# Tuning an antibody Fv against a Luteibacter DUF2188 protein

The surface this binder covers, on a DUF2188 domain-containing protein from Luteibacter, is a helix and the strand beside it. The helix begins with acidic residues and continues into a stretch rich in alanine and other nonpolar side chains.

Target sequence: MARTILYLPYNAAPRGQWIVRRNADMVGQFPTRDEAFSHARALVAAIRAQRGNEADLKVEDENGNWRYEAIPAEASTTH

Starting Fv: VH: DVQLQESGPSLVKPSQTLSLTCSVTGDSLTGGLWSWIRKFPGNRLEYMGFVFSKDIRFYNPSLKSRISITRDTSKNQYYLDLNSVTTEDTATYYCANQTKLYWGQGTLVTVSA VL: DIVLTQSPATLSVTPGNSVSLSCRASQSVSKVLHWYQQKSHESPRLLIKYATTLMSGIPSRFSGSGSGTDFTLSINSVETEDFGMYFCQQFFELPSTFGGGTKLEIK

The predicted pose of the binder on its target:
């Protein structure tokens, strides 16, 4: 069983990129937070769909506070 | 400047495996949600799944037992295999990057005896 | 799965008039809703991403609005090249899902 946490740091730079990372590895970079968020949510859902794997998304707000994003585990298949 | 081109057979018999290739130019396969999407007669669209890496893939639960999406980064190609097809699998098949929202032109595949 | 309901199914319009196309989601998709135009035998053409962001090269007569469950694509002063199919897509939850489409046709 593998556990994966993806991180979406807050990008304070006006012309910077929004980065999705797994530990130190970048798994995506995007011009907007919406794109980074959508990508990260998709990856978490895909990892969770693989049996025995756990995944979560942690998002930093503009104040530097980190929160887990509520992403339902395969909600369409297991209500 | 990004192009996605589907290739493969246009006619497949029931019970066979439908195999398609998406050739990508102008972008790298690394870091994207490289997807297959199909459009049935009557304009209904279905998201089939994506490959992101060797270890991260998603398949629509409606197709999970029949579908495989793989890639070859050295050829900049990714693939669809759909097993045990029936006439209900007749559709136009698109490859698509769902991170940047690029689509291929689509290829019609007819499943008929 | 999140169901996207597009209305109307067909919209007949005289060129020069303005129209609005509706996409309603069965649950919130935040702003992760995209609009496409597709003409016969062509690839889908992305018009609007993330509910409101107009894509480069798309005429400014197109605009998108909405968030959550109710989304609108607006076309001001429809031109003859605008006739065709329009569909919405959510990518907020997997599997991504699509609306049934609105056919825009000449009145």
């Amino acid at each position: 069983m593998a556990r994966t946490i993806l991180y979406l740091p807050y990008n304070a730079a006006p012309r910077g990129q929004w980065i999705v990372r797994r530990n130190a590895d970048m798994v995506g970079q995007f011009p907007t937070r919406d794109e980074a968020f959508s990508h990260a949510r998709a990856l978490v859902a895909a990892i969770r769909a693989q049996r025995g794997n756990e995944a979560d998304l942690k998002v930093e707000d503009e104040n530097g506070n980190w929160r887990y994003e509520a992403i339902p585990a395969e909600a369409s298949t297991t209500h | 400047d990004v192009q996605l081109q589907e290739s493969g057979p246009s006619l497949v018999k029931p019970s066979q495996t439908l195999s398609l290739t998406c050739s990508v130019t102008g972008d790298s396969l690394t870091g994207g949600l490289w997807s297959w999407i199909r459009k049935f007669p009557g304009n209904r669209l279905e998201y089939m799944g994506f490959v992101f890496s060797k270890d991260i893939r998603f398949y629509n639960p409606s197709l999970k037992s029949r579908i495989s999406i793989t890639r070859d980064t050295s050829k900049n190609q990714y693939y669809l295999d759909l097993n045990s097809v029936t006439t209900e699998d007749t559709a136009t098949y698109y490859c698509a990057n769902q991170t940047k929202l690029y689509w291929g032109q689509g290829t019609l595949v007819t499943v008929s005896a | 799965d999140i169901v996207l309901t597009q209305s109307p199914a067909t919209l007949s319009v005289t060129p020069g008039n303005s129209v609005s196309l509706s996409c309603r989601a069965s649950q919130s998709v935040s702003k992760v809703l995209h609009w496409y135009q597709q003409k016969s035998h062509e690839s889908p053409r992305l018009l609007i991403k993330y509910a409101t962001t107009l894509m480069s090269g798309i005429p400014s007569r197109f605009s998108g609005s909405g968030s959550g469950t109710d989304f609108t694509l607006s076309i001001n002063s429809v031109e003859t090249e605008d006739f065709g199919m329009y569909f919405c897509q959510q990518f907020f939850e997997l599997p991504s899902t699509f609306g049934g489409g609105t056919k825009l046709e000449i009145k």

All structures and changes in binding described here come from computation, with no laboratory measurement. Binder residues are marked HC (heavy chain) or LC (light chain) and numbered sequentially along each chain, without an antibody numbering scheme. Unmarked residues belong to the target.

At the start, HC Leu33, HC Phe50 and HC Phe52 together cover Val27, His39, Ala42, Leu43 and Ala46, while the light chain follows the helix from Asp34 to Ala45. Each trial mutates the running best, and only mutations from trials predicted to be beneficial carry forward.

## Trial 1

LC Lys49 forms a salt bridge with Glu35, LC Tyr50 lies against Asp34, Glu35 and Ser38, HC Arg57 grazes Ala46 and Gln50, and LC Pro95 has no stable contact. What follows from mutating LC lysine 49 to asparagine, LC tyrosine 50 to lysine, HC arginine 57 to methionine and LC proline 95 to histidine?

The set is predicted to be strongly deleterious, and no reliable binding arrangement emerges. Disturbing both contacts with Glu35 may be responsible.

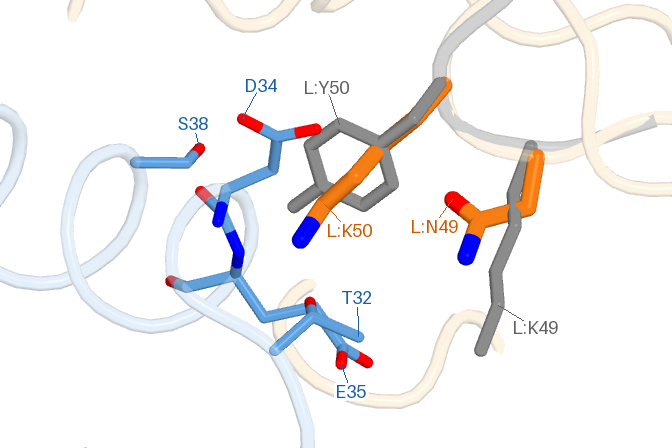
LC tyrosine 50 to lysine and lysine 49 to asparagine, overlaid on the earlier pose, with old side chains gray, new ones orange and the target's Asp34, Glu35 and Ser38 blue. The close-ups each come from a single predicted structure, whose polar contacts are dashed; the text goes by what most predictions agree on, which may be fewer bonds.

## Trial 2

LC Lys31 has no lasting partner on the target. Does mutating LC lysine 31 to arginine matter?

It is predicted to be beneficial and joins the running best. LC Arg31 forms a salt bridge with Asp34, probably because its longer side chain and broad guanidinium group reach the carboxylate more easily.

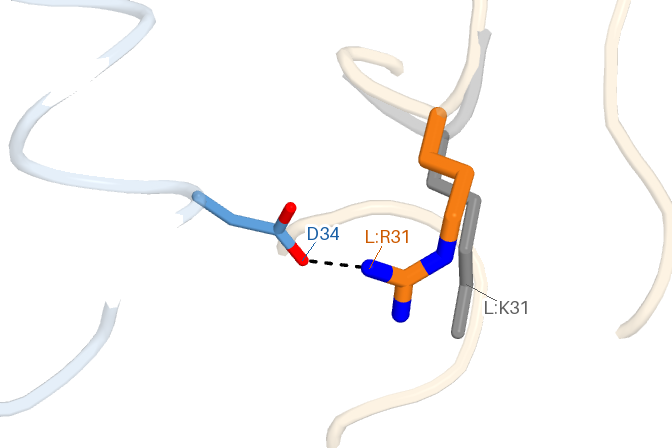
LC lysine 31 to arginine, beside Asp34.

## Trial 3

With LC Arg31 paired to Asp34, what comes of mutating LC arginine 31 to tyrosine?

A deleterious effect is predicted. Tyrosine finds no stable contact, which suggests that the charge pair gives this position its value.

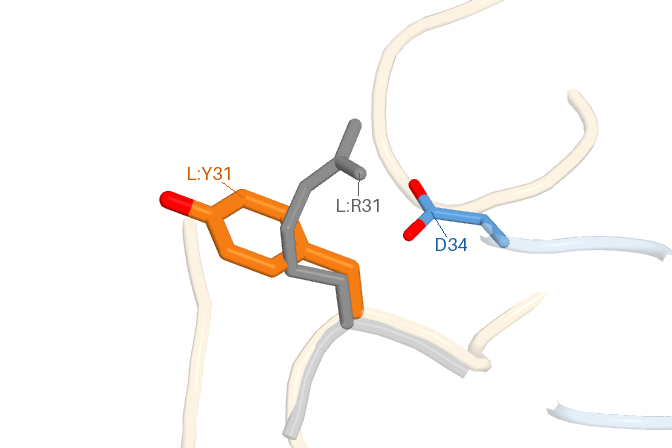
LC arginine 31 to tyrosine, near Asp34.

## Trial 4

LC Tyr50 rests on Asp34, Glu35 and Ser38. How does LC tyrosine 50 to tryptophan fare?

The mutation is predicted to be neutral, so tyrosine stays. The binder sits differently, however, with tryptophan against Gln50 and Arg51, so the result does not show that the two rings do the same job.

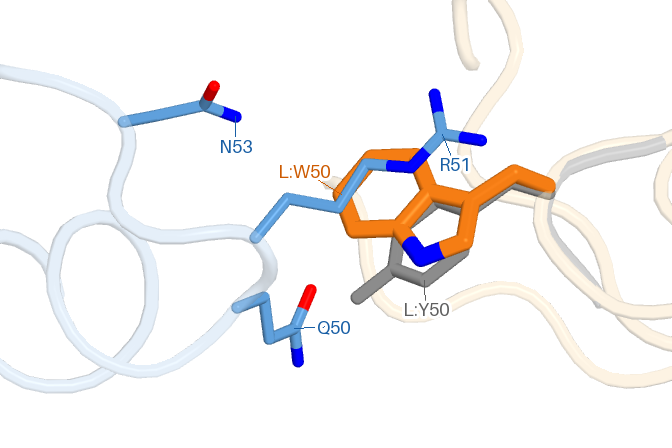
LC tyrosine 50 to tryptophan near Gln50 and Arg51, with the old binder overlaid on the new pose.

## Trial 5

HC Phe52 covers Val27, His39 and Leu43, and LC Tyr50 still meets the helix's acidic end. What about HC phenylalanine 52 to threonine with LC tyrosine 50 to arginine?

Together they are predicted to be strongly deleterious. HC Thr52 only brushes Leu43. LC Arg50 hydrogen-bonds to Ser38 and pairs with Asp34, but LC Arg31 loses its own bridge. The design seems to give up aromatic packing while merely exchanging salt bridges, and new heavy-chain contacts do not compensate.

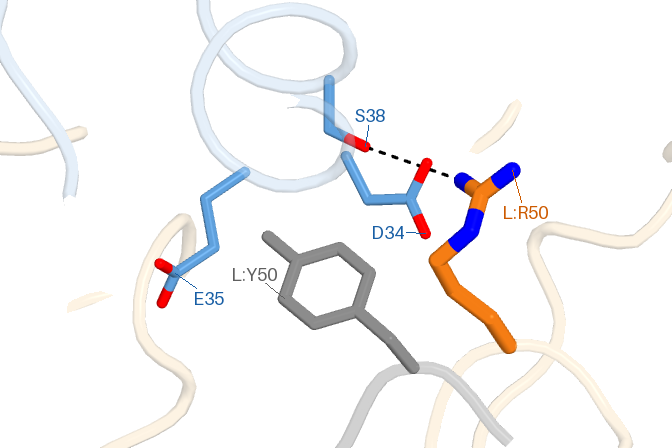
LC tyrosine 50 to arginine, with Asp34, Glu35 and Ser38.

## Trial 6

HC Gly31 skims Val27 and His39, HC Leu33 contacts His39, HC Phe58 meets Ala46, and LC Phe92 holds Arg41. What is the effect of HC glycine 31 to arginine, HC leucine 33 to isoleucine, HC phenylalanine 58 to valine and LC phenylalanine 92 to methionine?

The prediction is strongly deleterious, and the binder cannot be placed with confidence. Reshaping three packing residues at once may be too disruptive, though no single culprit can be identified.

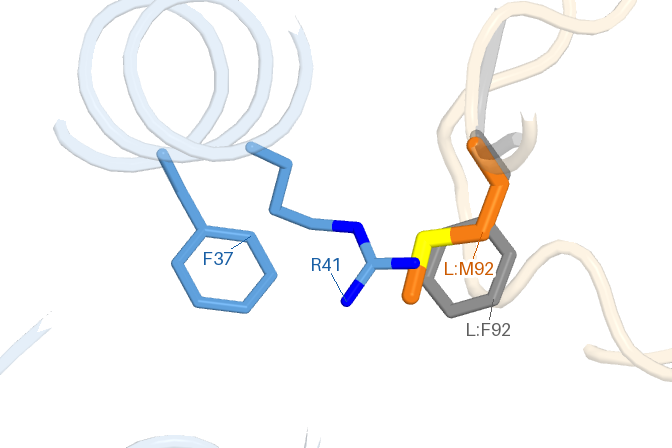
LC phenylalanine 92 to methionine, overlaid on the earlier pose near Phe37 and Arg41.

## Trial 7

HC Phe50 and LC Leu94 share the patch of Ala42, Ala45 and Ala46, while LC Tyr50 meets the acidic end and LC Phe92 meets Arg41. How does the design respond to HC phenylalanine 50 to leucine, LC tyrosine 50 to tryptophan, LC phenylalanine 92 to tryptophan and LC leucine 94 to asparagine?

This combination is predicted to be severely deleterious. There is no trustworthy complex to inspect, but poorer nonpolar coverage of the alanines is one plausible cause.

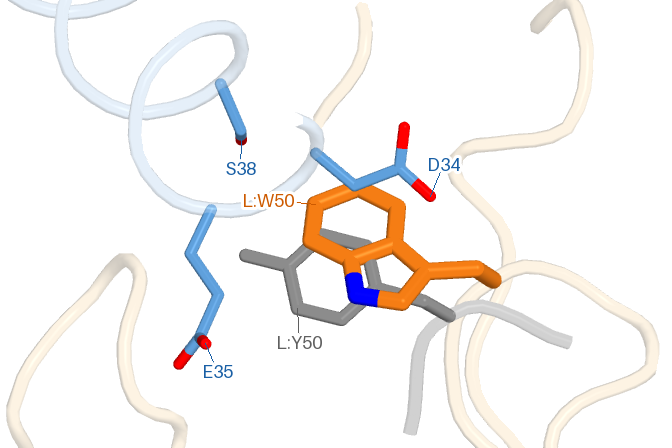
LC tyrosine 50 to tryptophan, with Asp34, Glu35 and Ser38.

## Trial 8

In the running best, LC Phe91 lightly touches Ser38 and Ala42. What does LC phenylalanine 91 to histidine do?

It is predicted to be neutral and is not kept. Histidine makes a backbone hydrogen bond to Ser38, as phenylalanine does in the starting design, so either ring appears to serve.

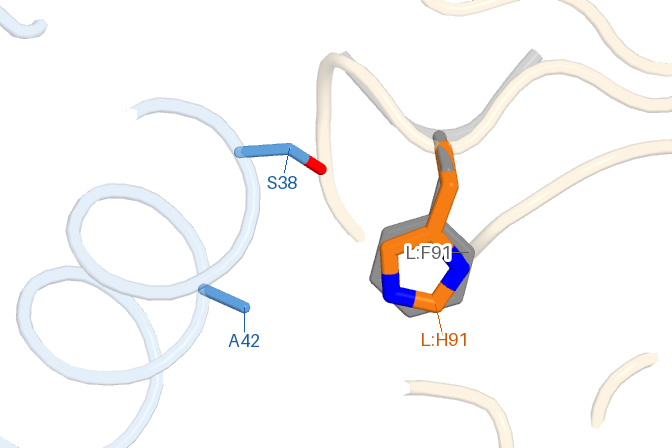
LC phenylalanine 91 to histidine, near Ser38 and Ala42.

## Trial 9

LC Val32 hardly reaches Ser38, while LC Phe92 lies against Arg41 and makes a backbone hydrogen bond to it. What results from LC valine 32 to leucine plus LC phenylalanine 92 to tyrosine?

The pair is predicted to be beneficial, and both enter the running best. LC Leu32 nestles against Phe37 and Ser38, LC Tyr92 preserves the Arg41 contacts, and LC Phe91 regains its backbone bond to Ser38. Leucine's extra reach may help, but this trial cannot separate the two mutations.

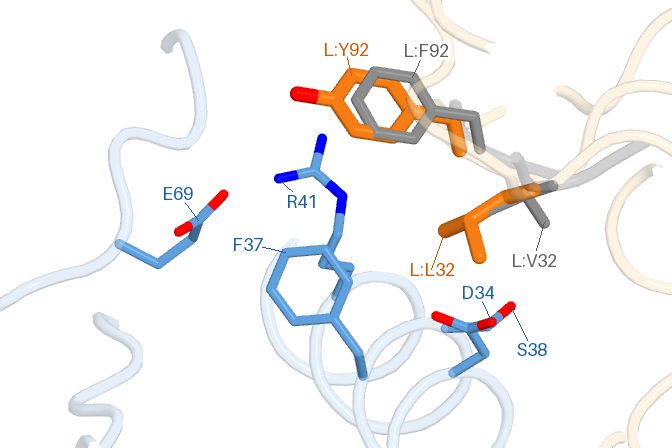
LC valine 32 to leucine and phenylalanine 92 to tyrosine, with Phe37, Ser38 and Arg41.

## Trial 10

HC Lys54 makes no consistent contact, and LC Phe91 has its backbone bond to Ser38. Where do HC lysine 54 to glutamate and LC phenylalanine 91 to serine lead?

They are predicted to be deleterious. LC Ser91 keeps that bond and adds another to Ser38, while HC Glu54 remains unengaged. The contacts do not explain the decline.

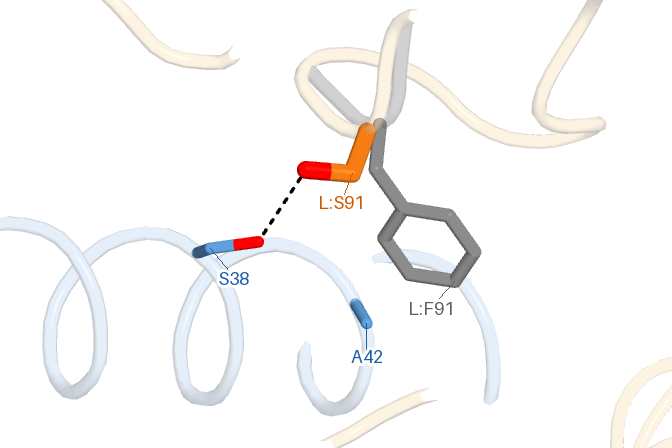
LC phenylalanine 91 to serine, near Ser38 and Ala42.

## Trial 11

HC Gly31 grazes His39, HC Arg57 brushes Ala46 and Gln50, HC Phe52 covers Val27, His39 and Leu43, and LC Glu93 lacks a steady partner. What happens with HC glycine 31 to asparagine, HC phenylalanine 52 to histidine, HC arginine 57 to tyrosine and LC glutamate 93 to serine?

The set is predicted to be beneficial, and all four carry forward. HC Asn31 and HC His52 hydrogen-bond to the backbones of Gln29 and Val27, respectively. The asparagine also leans on Phe30, and the histidine retains packing with Val27 and Leu43. HC Tyr57 lies against Gln50 and makes a backbone bond to it.

A strand's exposed backbone suits polar side chains, and these gains together may outweigh the loss of the LC Lys49 salt bridge and the LC Phe91 bond.

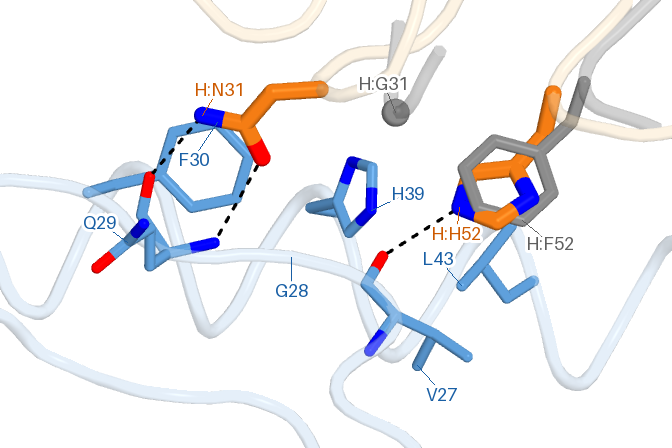
HC phenylalanine 52 to histidine and glycine 31 to asparagine, with Val27, Gln29, Phe30 and Leu43.

## Trial 12

HC Asn31 engages Gln29 and Phe30, HC Phe50 covers Ala42, Leu43 and Ala46, LC Phe91 skims Ser38 and Ala42, and LC Tyr92 holds Arg41. How do HC asparagine 31 to leucine, HC phenylalanine 50 to tyrosine, LC phenylalanine 91 to threonine and LC tyrosine 92 to glutamate fare?

A strongly deleterious effect is predicted. HC Leu31 lies along Met26 to Gly28, HC Tyr50 bonds to the Ala42 backbone, LC Thr91 grazes Ser38, and LC Glu92 pairs with Arg41. These contacts apparently cannot replace what disappears, including both bonds to the strand backbone and the ring against Arg41.

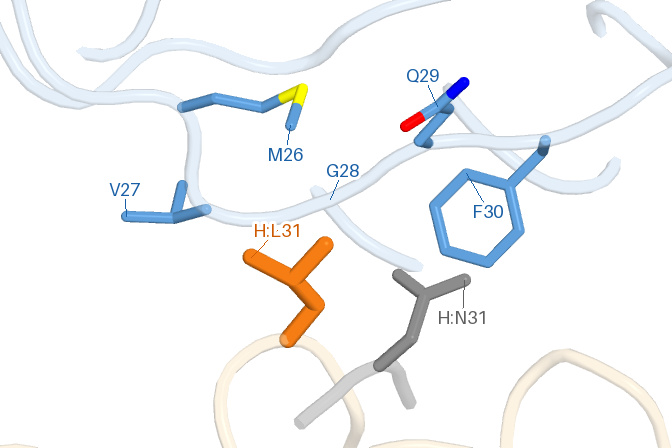
HC asparagine 31 to leucine, alongside Met26 through Phe30.

## Trial 13

HC Asn31 binds the strand, HC Asp55 links to Arg22 and Gln50, and HC Phe50 and LC Leu94 cover the alanine patch. What follows from HC asparagine 31 to aspartate, HC phenylalanine 50 to valine, HC aspartate 55 to asparagine and LC leucine 94 to glutamate?

The four are predicted to be strongly deleterious. The binder shifts, and none of the new residues holds a contact. Shrinking one side chain and charging another over a nonpolar patch probably contributes.

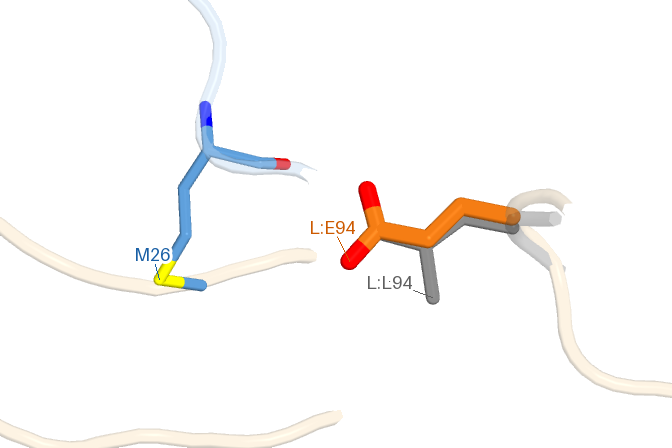
LC leucine 94 to glutamate and the target's Met26, with the old binder overlaid on the new pose.

## Trial 14

HC Asp55 has a salt bridge to Arg22 and a backbone hydrogen bond to Gln50. What does HC aspartate 55 to tyrosine change?

The mutation is predicted to be deleterious. The backbone bond survives, but the bridge goes, and HC Asn31 loses Gln29 and Phe30. The negative charge may help hold the heavy chain against the strand.

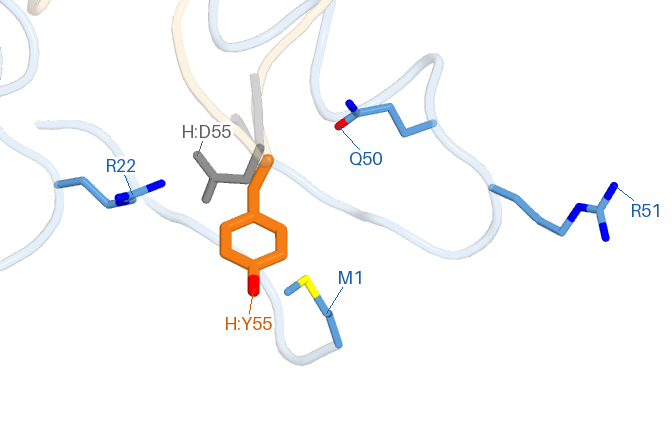
HC aspartate 55 to tyrosine, near Arg22 and Gln50.

## Trial 15

HC Phe50 contacts Ala42, Leu43 and Ala46, and LC Leu94 spans Ala42, Ala45 and Ala46. What of HC phenylalanine 50 to tryptophan with LC leucine 94 to valine?

This pair is predicted to be deleterious. Tryptophan reaches the same residues as before, valine keeps only Ala45, and HC Tyr57 loses its bond to Gln50. Despite some new contacts elsewhere, the larger ring seems not to compensate for its shorter neighbor.

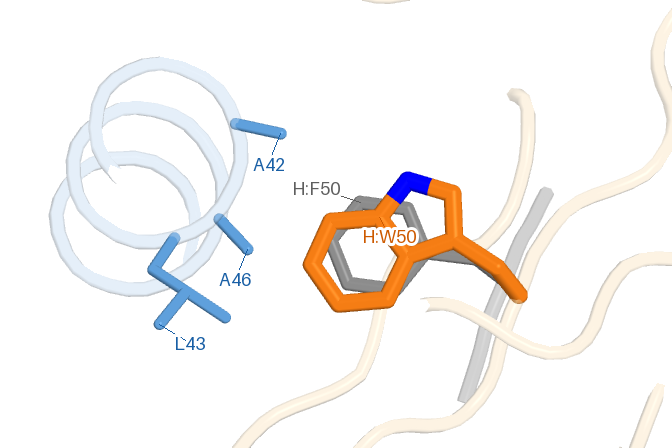
HC phenylalanine 50 to tryptophan, with Ala42, Leu43 and Ala46.

## Trial 16

LC Tyr92 holds Arg41 through packing and a backbone bond. Does returning LC tyrosine 92 to phenylalanine matter?

The reversal is predicted to be neutral, and tyrosine remains. Both contacts persist, so the hydroxyl looks dispensable. This points to LC Leu32 as the likelier source of the gain in trial 9.

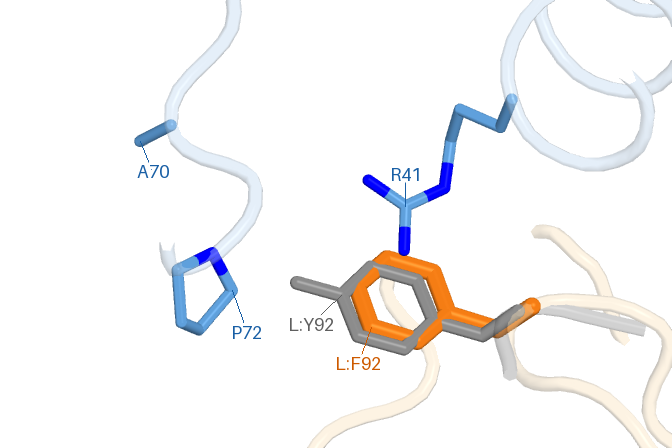
LC tyrosine 92 to phenylalanine, beside Arg41.

## Trial 17

HC Gly32 just reaches Phe30 and His39, and LC Pro95 grazes Glu74. What comes of HC glycine 32 to valine and LC proline 95 to isoleucine?

The predicted effect is deleterious. Neither new side chain makes more than glancing contact, HC Asn31 loses Gln29 and Phe30, and HC Phe50 loses Ala42. Glycine and proline have unusual backbone preferences, so replacing them may reshape the loops.

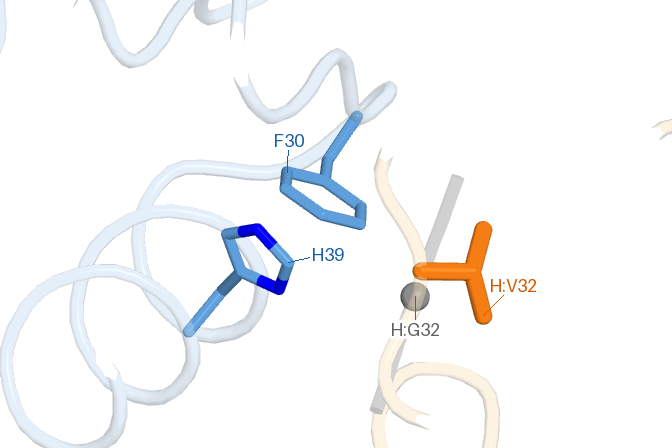
HC glycine 32 to valine, near Phe30 and His39.

## Trial 18

HC Thr99 fits among Phe30, Glu35 and His39, hydrogen-bonding to the last, while LC Tyr92 lies against Arg41. How do HC threonine 99 to histidine and LC tyrosine 92 to glutamine turn out?

They are predicted to be deleterious. HC His99 touches Phe30, Ser38 and His39 but lacks the hydrogen bond. LC Gln92 keeps the backbone bond to Arg41 and trades packing for another hydrogen bond. Either loss could account for the result.

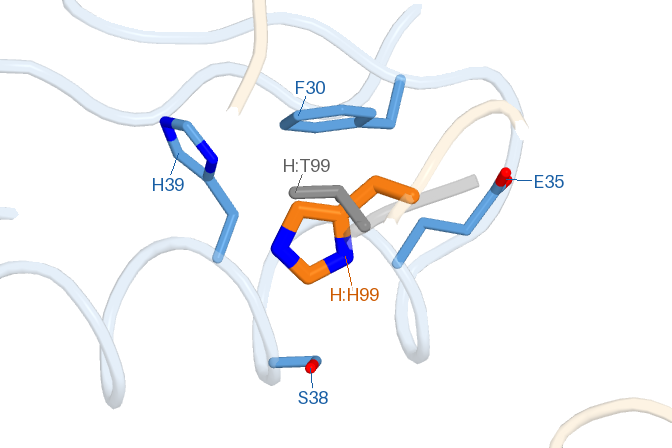
HC threonine 99 to histidine, with Phe30, Glu35, Ser38 and His39.

## What this target wants from a binder

The overall best is the design from trial 11, which also carries the mutations of trials 2 and 9. It is predicted to bind far better than the start, with a confidently modelled interface.

Final Fv: VH: DVQLQESGPSLVKPSQTLSLTCSVTGDSLTNGLWSWIRKFPGNRLEYMGFVHSKDIYFYNPSLKSRISITRDTSKNQYYLDLNSVTTEDTATYYCANQTKLYWGQGTLVTVSA VL: DIVLTQSPATLSVTPGNSVSLSCRASQSVSRLLHWYQQKSHESPRLLIKYATTLMSGIPSRFSGSGSGTDFTLSINSVETEDFGMYFCQQFYSLPSTFGGGTKLEIK

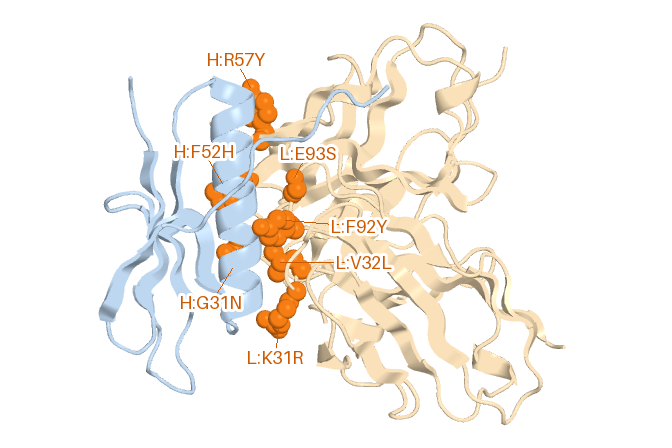
The final complex, with the target pale blue, the binder pale orange and side chains that differ from the start as orange spheres.

Along the helix, the predictions favor arginine at LC 31 to pair with Asp34, leucine at LC 32 to reach Phe37 and Ser38, and tyrosine at LC 50 over the acidic end. Either phenylalanine or tyrosine at LC 92 suits Arg41. The alanine patch is best covered by nonpolar side chains with enough reach, as in HC Phe50 and LC Leu94, with HC Leu33 and HC Ile56 meeting Leu43 nearby.

Toward the strand, they favor polar partners: HC Asn31 and HC His52 for the target backbone, HC Asp55 for Arg22 and HC Thr99 for His39. The first two arrive together with HC Tyr57, which contacts Gln50, and LC Ser93, so their individual worth is unknown.

The predictions disfavor removing the salt bridges to Asp34 or Arg22. Combined mutations also suggest avoiding shorter or charged residues over the alanines, small polar residues at LC 91, and replacement of HC Gly32 and LC Pro95. A new hydrogen bond or salt bridge should always be weighed against the packing and bonds it displaces.